Side-chain requirements for a nanobody against a nucleotidyltransferase domain

A protein surface that mixes nonpolar side chains, charged groups and exposed loop backbone poses a difficult chemical problem, because a binder must match its shape while compensating each polar group it strips of water. The site considered here is such a surface, on a polymerase beta nucleotidyltransferase domain-containing protein from Alphaproteobacteria. All structures and binding outcomes are computed predictions, and none has been tested experimentally.

The target sequence is: MAAGSSADLALQDVLDRLVSFYRPEAVYLFGSRARCDGHADSDYDLLVVVPDETPAERLSLIAAYRTVRPAHVAADVFPCRRSVFDRRKGEVGTLPFAAWTEGRRIYGQ

The starting design, a nanobody of 115 residues, is: QLQLVESGGGLVQAGGSMRLSCAASRNIDKYRVGWHRQAPGKQRELVAKIEGDETDYADSVKGRFTISRDNTKNTVYLQMNSLKVEDTAVYYCAAFDSDDMKLYWGQGTQVTVSS

Co-folded model of the target and the binder:
Amino acid sequence: MAAGSSADLALQDVLDRLVSFYRPEAVYLFGSRARCDGHADSDYDLLVVVPDETPAERLSLIAAYRTVRPAHVAADVFPCRRSVFDRRKGEVGTLPFAAWTEGRRIYGQ
Amino acid sequence: QLQLVESGGGLVQAGGSMRLSCAASRNIDKYRVGWHRQAPGKQRELVAKIEGDETDYADSVKGRFTISRDNTKNTVYLQMNSLKVEDTAVYYCAAFDSDDMKLYWGQGTQVTVSS
């Protein structure tokens, strides 16, 4: 069953950790894994849309990395305030644009 | 617009050392800065990253490479020791600004490790 695969379980572990730490409004998977292009060694690229009131120290990319490190999965995590996500998703060359136009929302609204 | 210029690449014998520099056109204290590399026919891969005082490394270079930052010179370094032929690649500096959610790239510098 595809839902029970090793890749699905690894992604779910990462997602559970992100939800616990950020209480996000949404999480987007983007990059090669969202396109299903067959590169099994590719990192997960995750954009985490957080509430605007999220403390600035939680938006550190190192804090994001440390949150998911125990899952032992190659993942790049990019926390992004809701207002920034909404403003940037229409701007070519930003990560919110990539997540919005070619990514897949795997959590929330 | 942030500009990044890599330097310090060249030819080195296996077992040797080399230091790469990434000079930024402005203050980069708030940026995550990373070194990436791309060998011929391969995908670009992250080698090392630094944000504030925190660093991390790809498994293939851990213990051999050290990333550091000199904020007074707006420069990030990659010290590469115990070089191997498989370290041969174009090395790129990248900086990520979480305020605009953009990733900025340098032009790259060639590192060639001969046996």

Residues are numbered sequentially along each chain, not by an antibody convention. Each variant is made from the best design so far and compared with it.

The first variant, M101S, shortens a methionine in the binder's CDR3 loop. Its contacts are unknown, since the starting design cannot be placed reliably on the target. The predicted interaction suffers. The variant also lacks a reliable pose, so no contact explains the loss, and Met101 is kept.

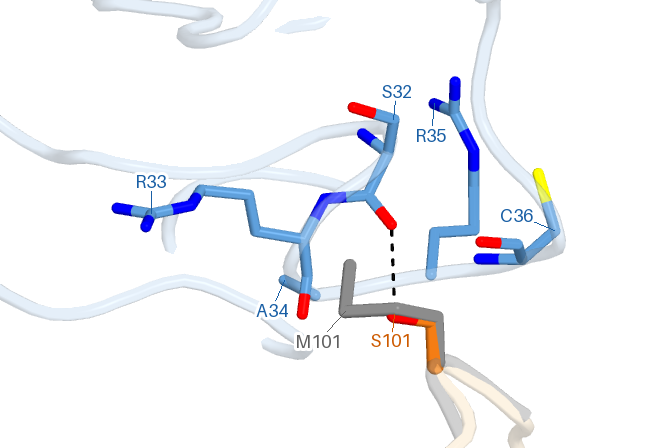
M101S near target residues Ser32 to Cys36, with the old binder laid onto the new pose, the old side chain gray, the new one orange and the target blue. Dashes in these pictures mark polar contacts in a single prediction; the text goes by what most predictions agree on, which may be fewer bonds.

K102S removes the charge of the neighbouring CDR3 lysine, whose partners are equally uncertain. Under this mutation, the interface is expected to become weaker. The placement remains unresolved, leaving the cause open, and the starting design stands.

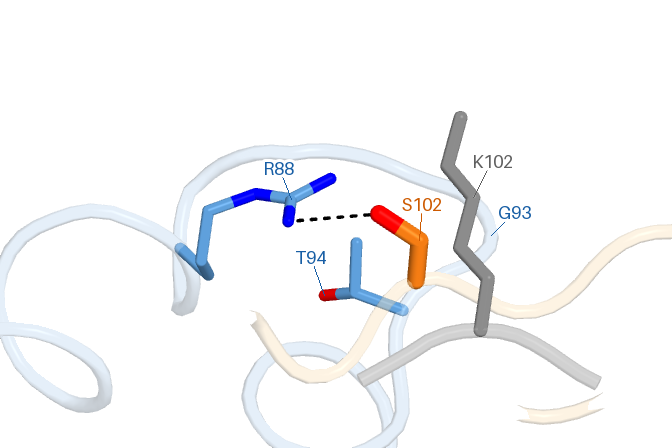
K102S with target Arg88, Gly93 and Thr94.

K102R exchanges the amine of the same lysine for a guanidinium group. Against the target, this variant is predicted to perform far better than the starting design. The complex is now well defined, with binder Arg102 hydrogen bonding to the backbone of target Val92 and Gly93 and lying against Gly93 and Thr94. The flat, donor-rich guanidinium probably spans neighbouring carbonyls as lysine and serine cannot. K102R is carried forward.

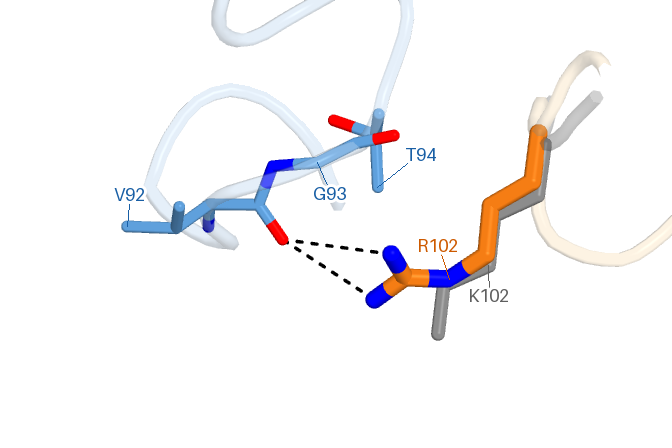
K102R with target Val92, Gly93 and Thr94.

M101E introduces a charge at binder Met101, which in this pose rests against target Cys80, Val84 and Pro96 and forms a main-chain hydrogen bond with Leu95. The mutation severely undermines the modelled interaction. No dependable pose remains, plausibly because burying a carboxylate among nonpolar residues is costly.

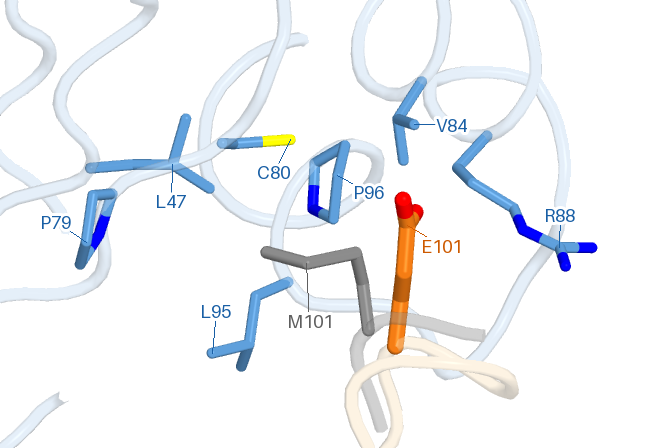
M101E laid onto the earlier pose, with target residues including Cys80, Val84, Leu95 and Pro96.

D56Q neutralizes a CDR2 aspartate that forms salt bridges with target Arg66 and Arg69 and touches Ile62. This variant is predicted to bind far worse. Gln56 meets only target Tyr65, while binder Leu46, Lys49 and Leu103 lose contact with target Tyr65, Leu61 and Phe78, respectively. Releasing the arginines appears to loosen the wider interface.

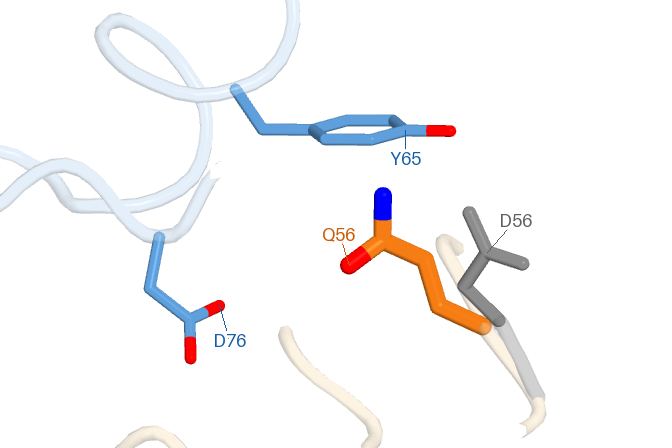
D56Q with target Tyr65 and Asp76, the old binder laid onto the new pose.

D99Y places an aromatic ring at a CDR3 position whose backbone hydrogen bonds to target Arg88. The computed interaction suffers greatly. Tyr99 finds no lasting partner, and the binder shifts, gaining salt bridges to target Asp76 and Glu91 but giving up contacts with Leu59, Leu61 and Tyr65. Aspartate may therefore help maintain the shape of the loop.

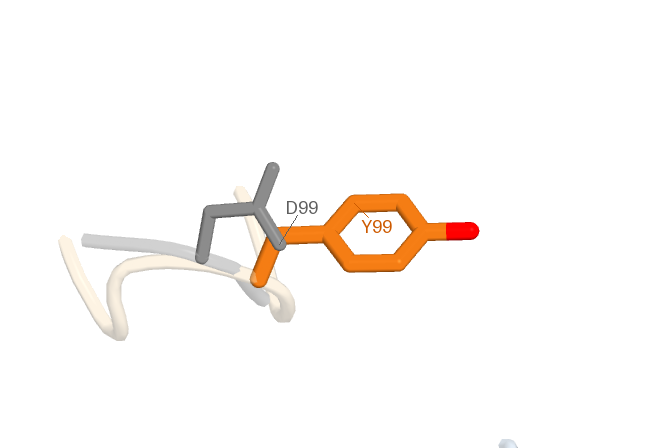
D99Y, with no target residue close enough to draw.

D56Y puts tyrosine in place of the CDR2 aspartate paired with target Arg66 and Arg69. The interface is expected to become neither stronger nor weaker. Tyr56 lies along target Ile62, Tyr65, Arg66 and Arg69 and hydrogen bonds to Arg69. Negative charge thus seems dispensable if the side chain still engages this helix broadly, which glutamine does not. Asp56 is retained.

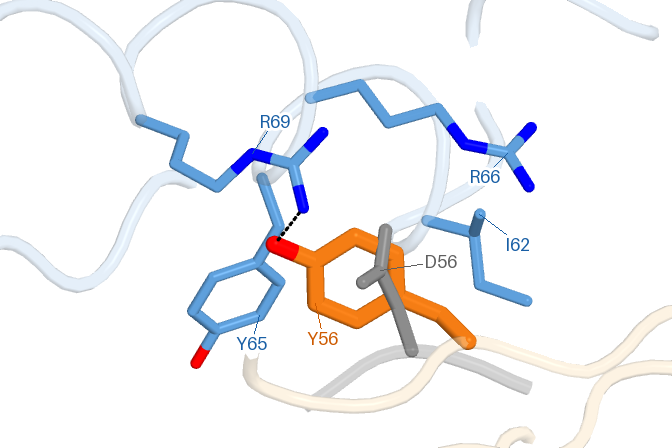
D56Y with target Ile62, Tyr65, Arg66 and Arg69.

K49V shortens a CDR2 lysine that leans on target Leu61 and Ile62. In the prediction, the variant performs on par with the best design so far. Val49 keeps only Ile62, while binder Arg32 loses its hydrogen bond to target Leu59 and binder Asp56 its contact with Ile62. The lysine's charge seems to add little, but the mutation is not adopted.

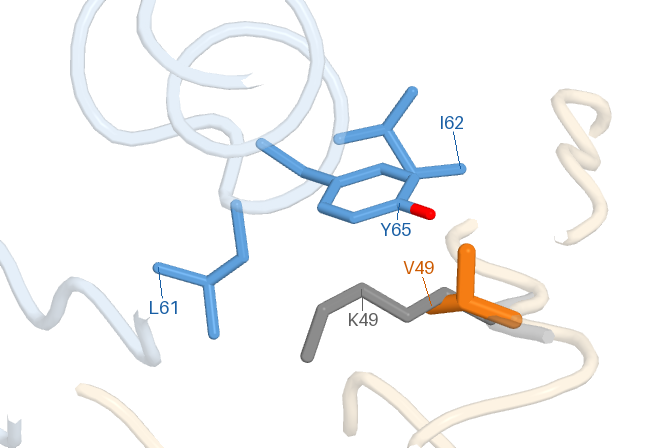
K49V with target Leu61, Ile62 and Tyr65.

R102F substitutes a nonpolar ring for the CDR3 arginine bonded to the backbone of target Val92 and Gly93. The modelled interaction is strongly undermined. Phe102 still covers Gly93 and Thr94 but loses the hydrogen bonds, and binder Arg32 no longer bonds to target Leu59. Together with the lysine and serine results, this suggests that the position needs well-placed donors, beyond bulk or charge alone.

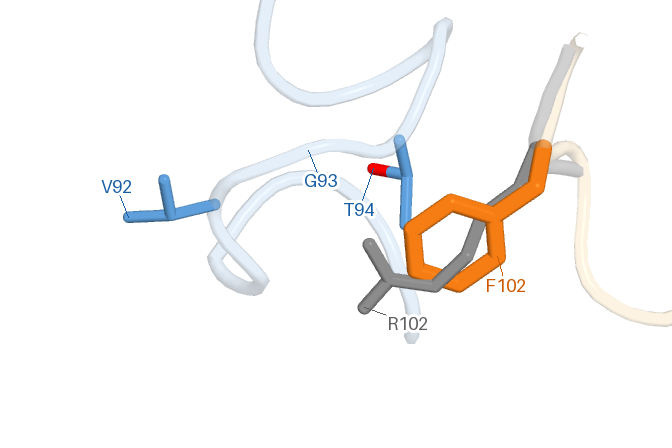
R102F with target Val92, Gly93 and Thr94.

M101L offers a branched hydrophobic residue in place of the methionine seated among target Cys80, Val84 and Pro96. Predicted binding is far worse. The binder can no longer be positioned with confidence. Since leucine and glutamate both fare badly, the fit probably depends on methionine's slender, flexible shape as well as its nonpolar character.

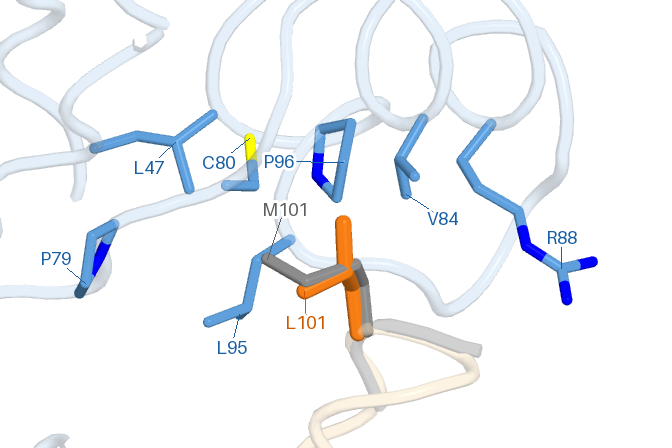
M101L with target residues including Cys80, Val84, Leu95 and Pro96.

L103Q brings an amide to the CDR3 position that contacts target Phe78. The predicted interaction suffers. Gln103 still reaches the ring, but is presumably a poorer partner for it. Farther away, binder Glu51 loses its hydrogen bond to target Ser60 and its contact with Leu61, and binder Asp56 parts from target Ile62.

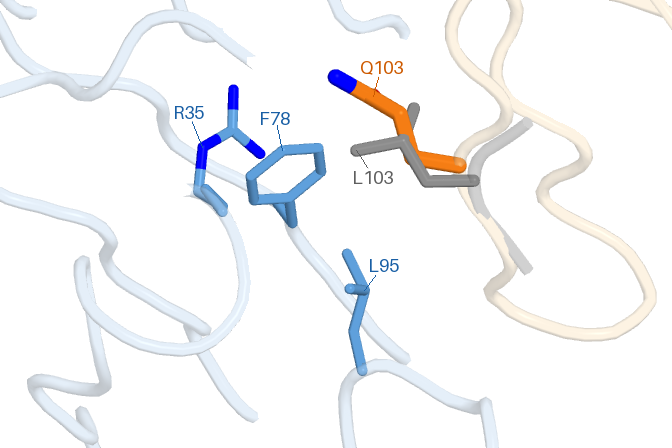
L103Q with target Arg35, Phe78 and Leu95.

Y31L alters a CDR1 tyrosine that has no persistent contact with the target. The interface is expected to become much weaker. Leu31 has no stable partner either, yet binder Arg32 loses its bond to target Leu59 and binder Lys49 leaves Leu61 and Ile62. A new salt bridge from binder Arg102 to target Glu91 does not compensate. Tyrosine may act indirectly, by supporting the binding loops.

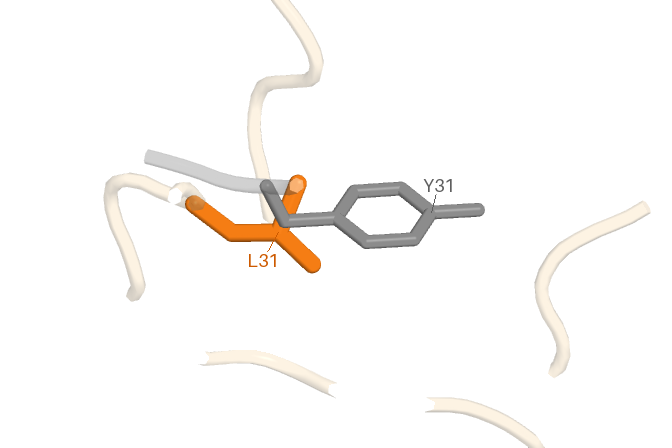
Y31L, with no target residue close enough to draw.

R32S trims a CDR1 arginine that hydrogen bonds to the backbone of target Leu59 and touches Leu61. The variant is predicted to perform better than the best design so far. Ser32 keeps the Leu61 contact without the hydrogen bond, and binder Asp56 loses touch with target Ile62. These contacts do not explain the gain, although a small residue may avoid the cost of confining and desolvating arginine. R32S is carried forward alongside K102R.

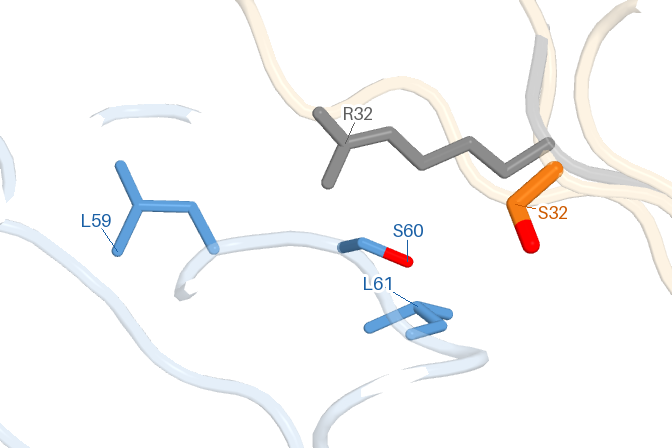
R32S with target Leu59, Ser60 and Leu61.

A58F enlarges a CDR2 alanine that only grazes target Tyr65. The modelled interaction is essentially undisturbed. The ring remains just as peripheral, which probably accounts for the result, although binder Gln43 and Asp56 gain contacts with target Asp41 and Ile62, respectively. Ala58 stays.

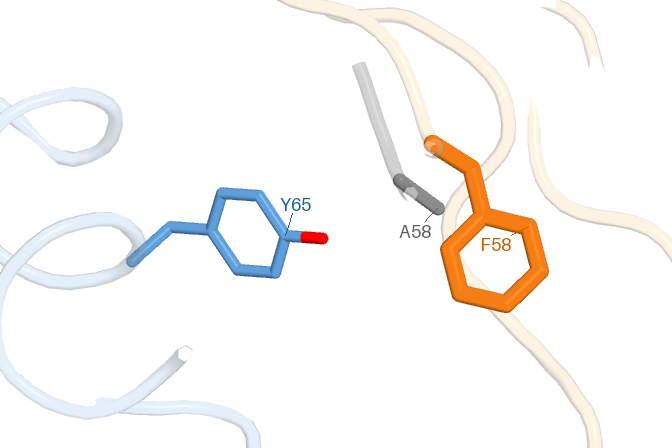
A58F with target Tyr65.

Y57E changes a CDR2 residue whose main chain hydrogen bonds to target Arg69. The variant is predicted to bind about the same. Glu57 preserves that bond, which likely depends little on the side chain, and Tyr57 is kept.

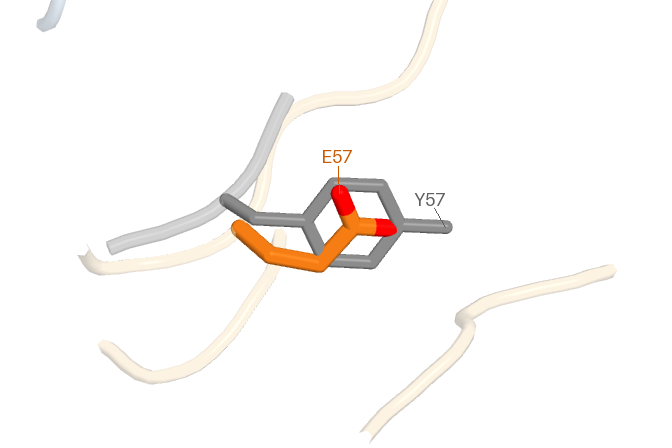
Y57E, with no target residue close enough to draw.

F96E puts an acid in place of the CDR3 phenylalanine nestled against target Leu61, Phe78 and Leu95. The computed interaction suffers. Glu96 has the same neighbours, and binder Met101 gains packing against target Leu95, but a carboxylate is probably ill suited to so nonpolar a patch. The mutation is set aside.

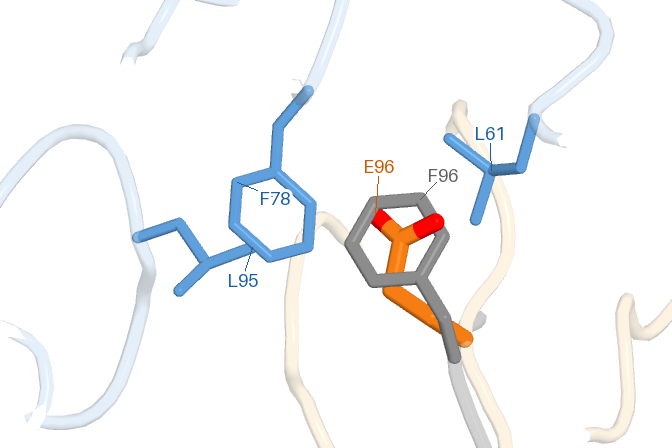
F96E with target Leu61, Phe78 and Leu95.

The best design overall combines R32S and K102R, has a confidently modelled interface, and is predicted to bind far better than the starting design.

Its sequence is: QLQLVESGGGLVQAGGSMRLSCAASRNIDKYSVGWHRQAPGKQRELVAKIEGDETDYADSVKGRFTISRDNTKNTVYLQMNSLKVEDTAVYYCAAFDSDDMRLYWGQGTQVTVSS

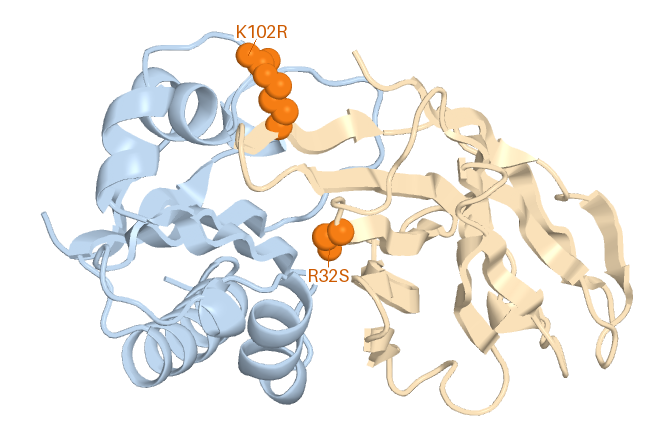
The final complex, with the target pale blue, the binder pale orange and the side chains introduced by R32S and K102R as orange spheres.

The predictions favor a binder anchored through CDR3. Position 102 calls for arginine, which bonds to the backbone of target Val92 and Gly93, and position 101 for methionine, which fits against Cys80, Val84 and Pro96. Hydrophobic residues at binder positions 96 and 103 cover target Leu61, Phe78 and Leu95. In CDR2, position 56 needs a side chain that engages target Arg66 and Arg69, as aspartate and tyrosine do. Binder Glu51 and the framework residue Arg44 add polar contacts with target Ser60 and Asp76, respectively, though no variant tests them.

Around this core, the predictions favor serine over arginine at binder position 32, retain Tyr31 and Asp99, and tolerate the substitutions tried at 49, 57 and 58. They argue against placing polar groups on the nonpolar patches, branching the side chain at 101, and assuming that a residue with little direct contact is free to change.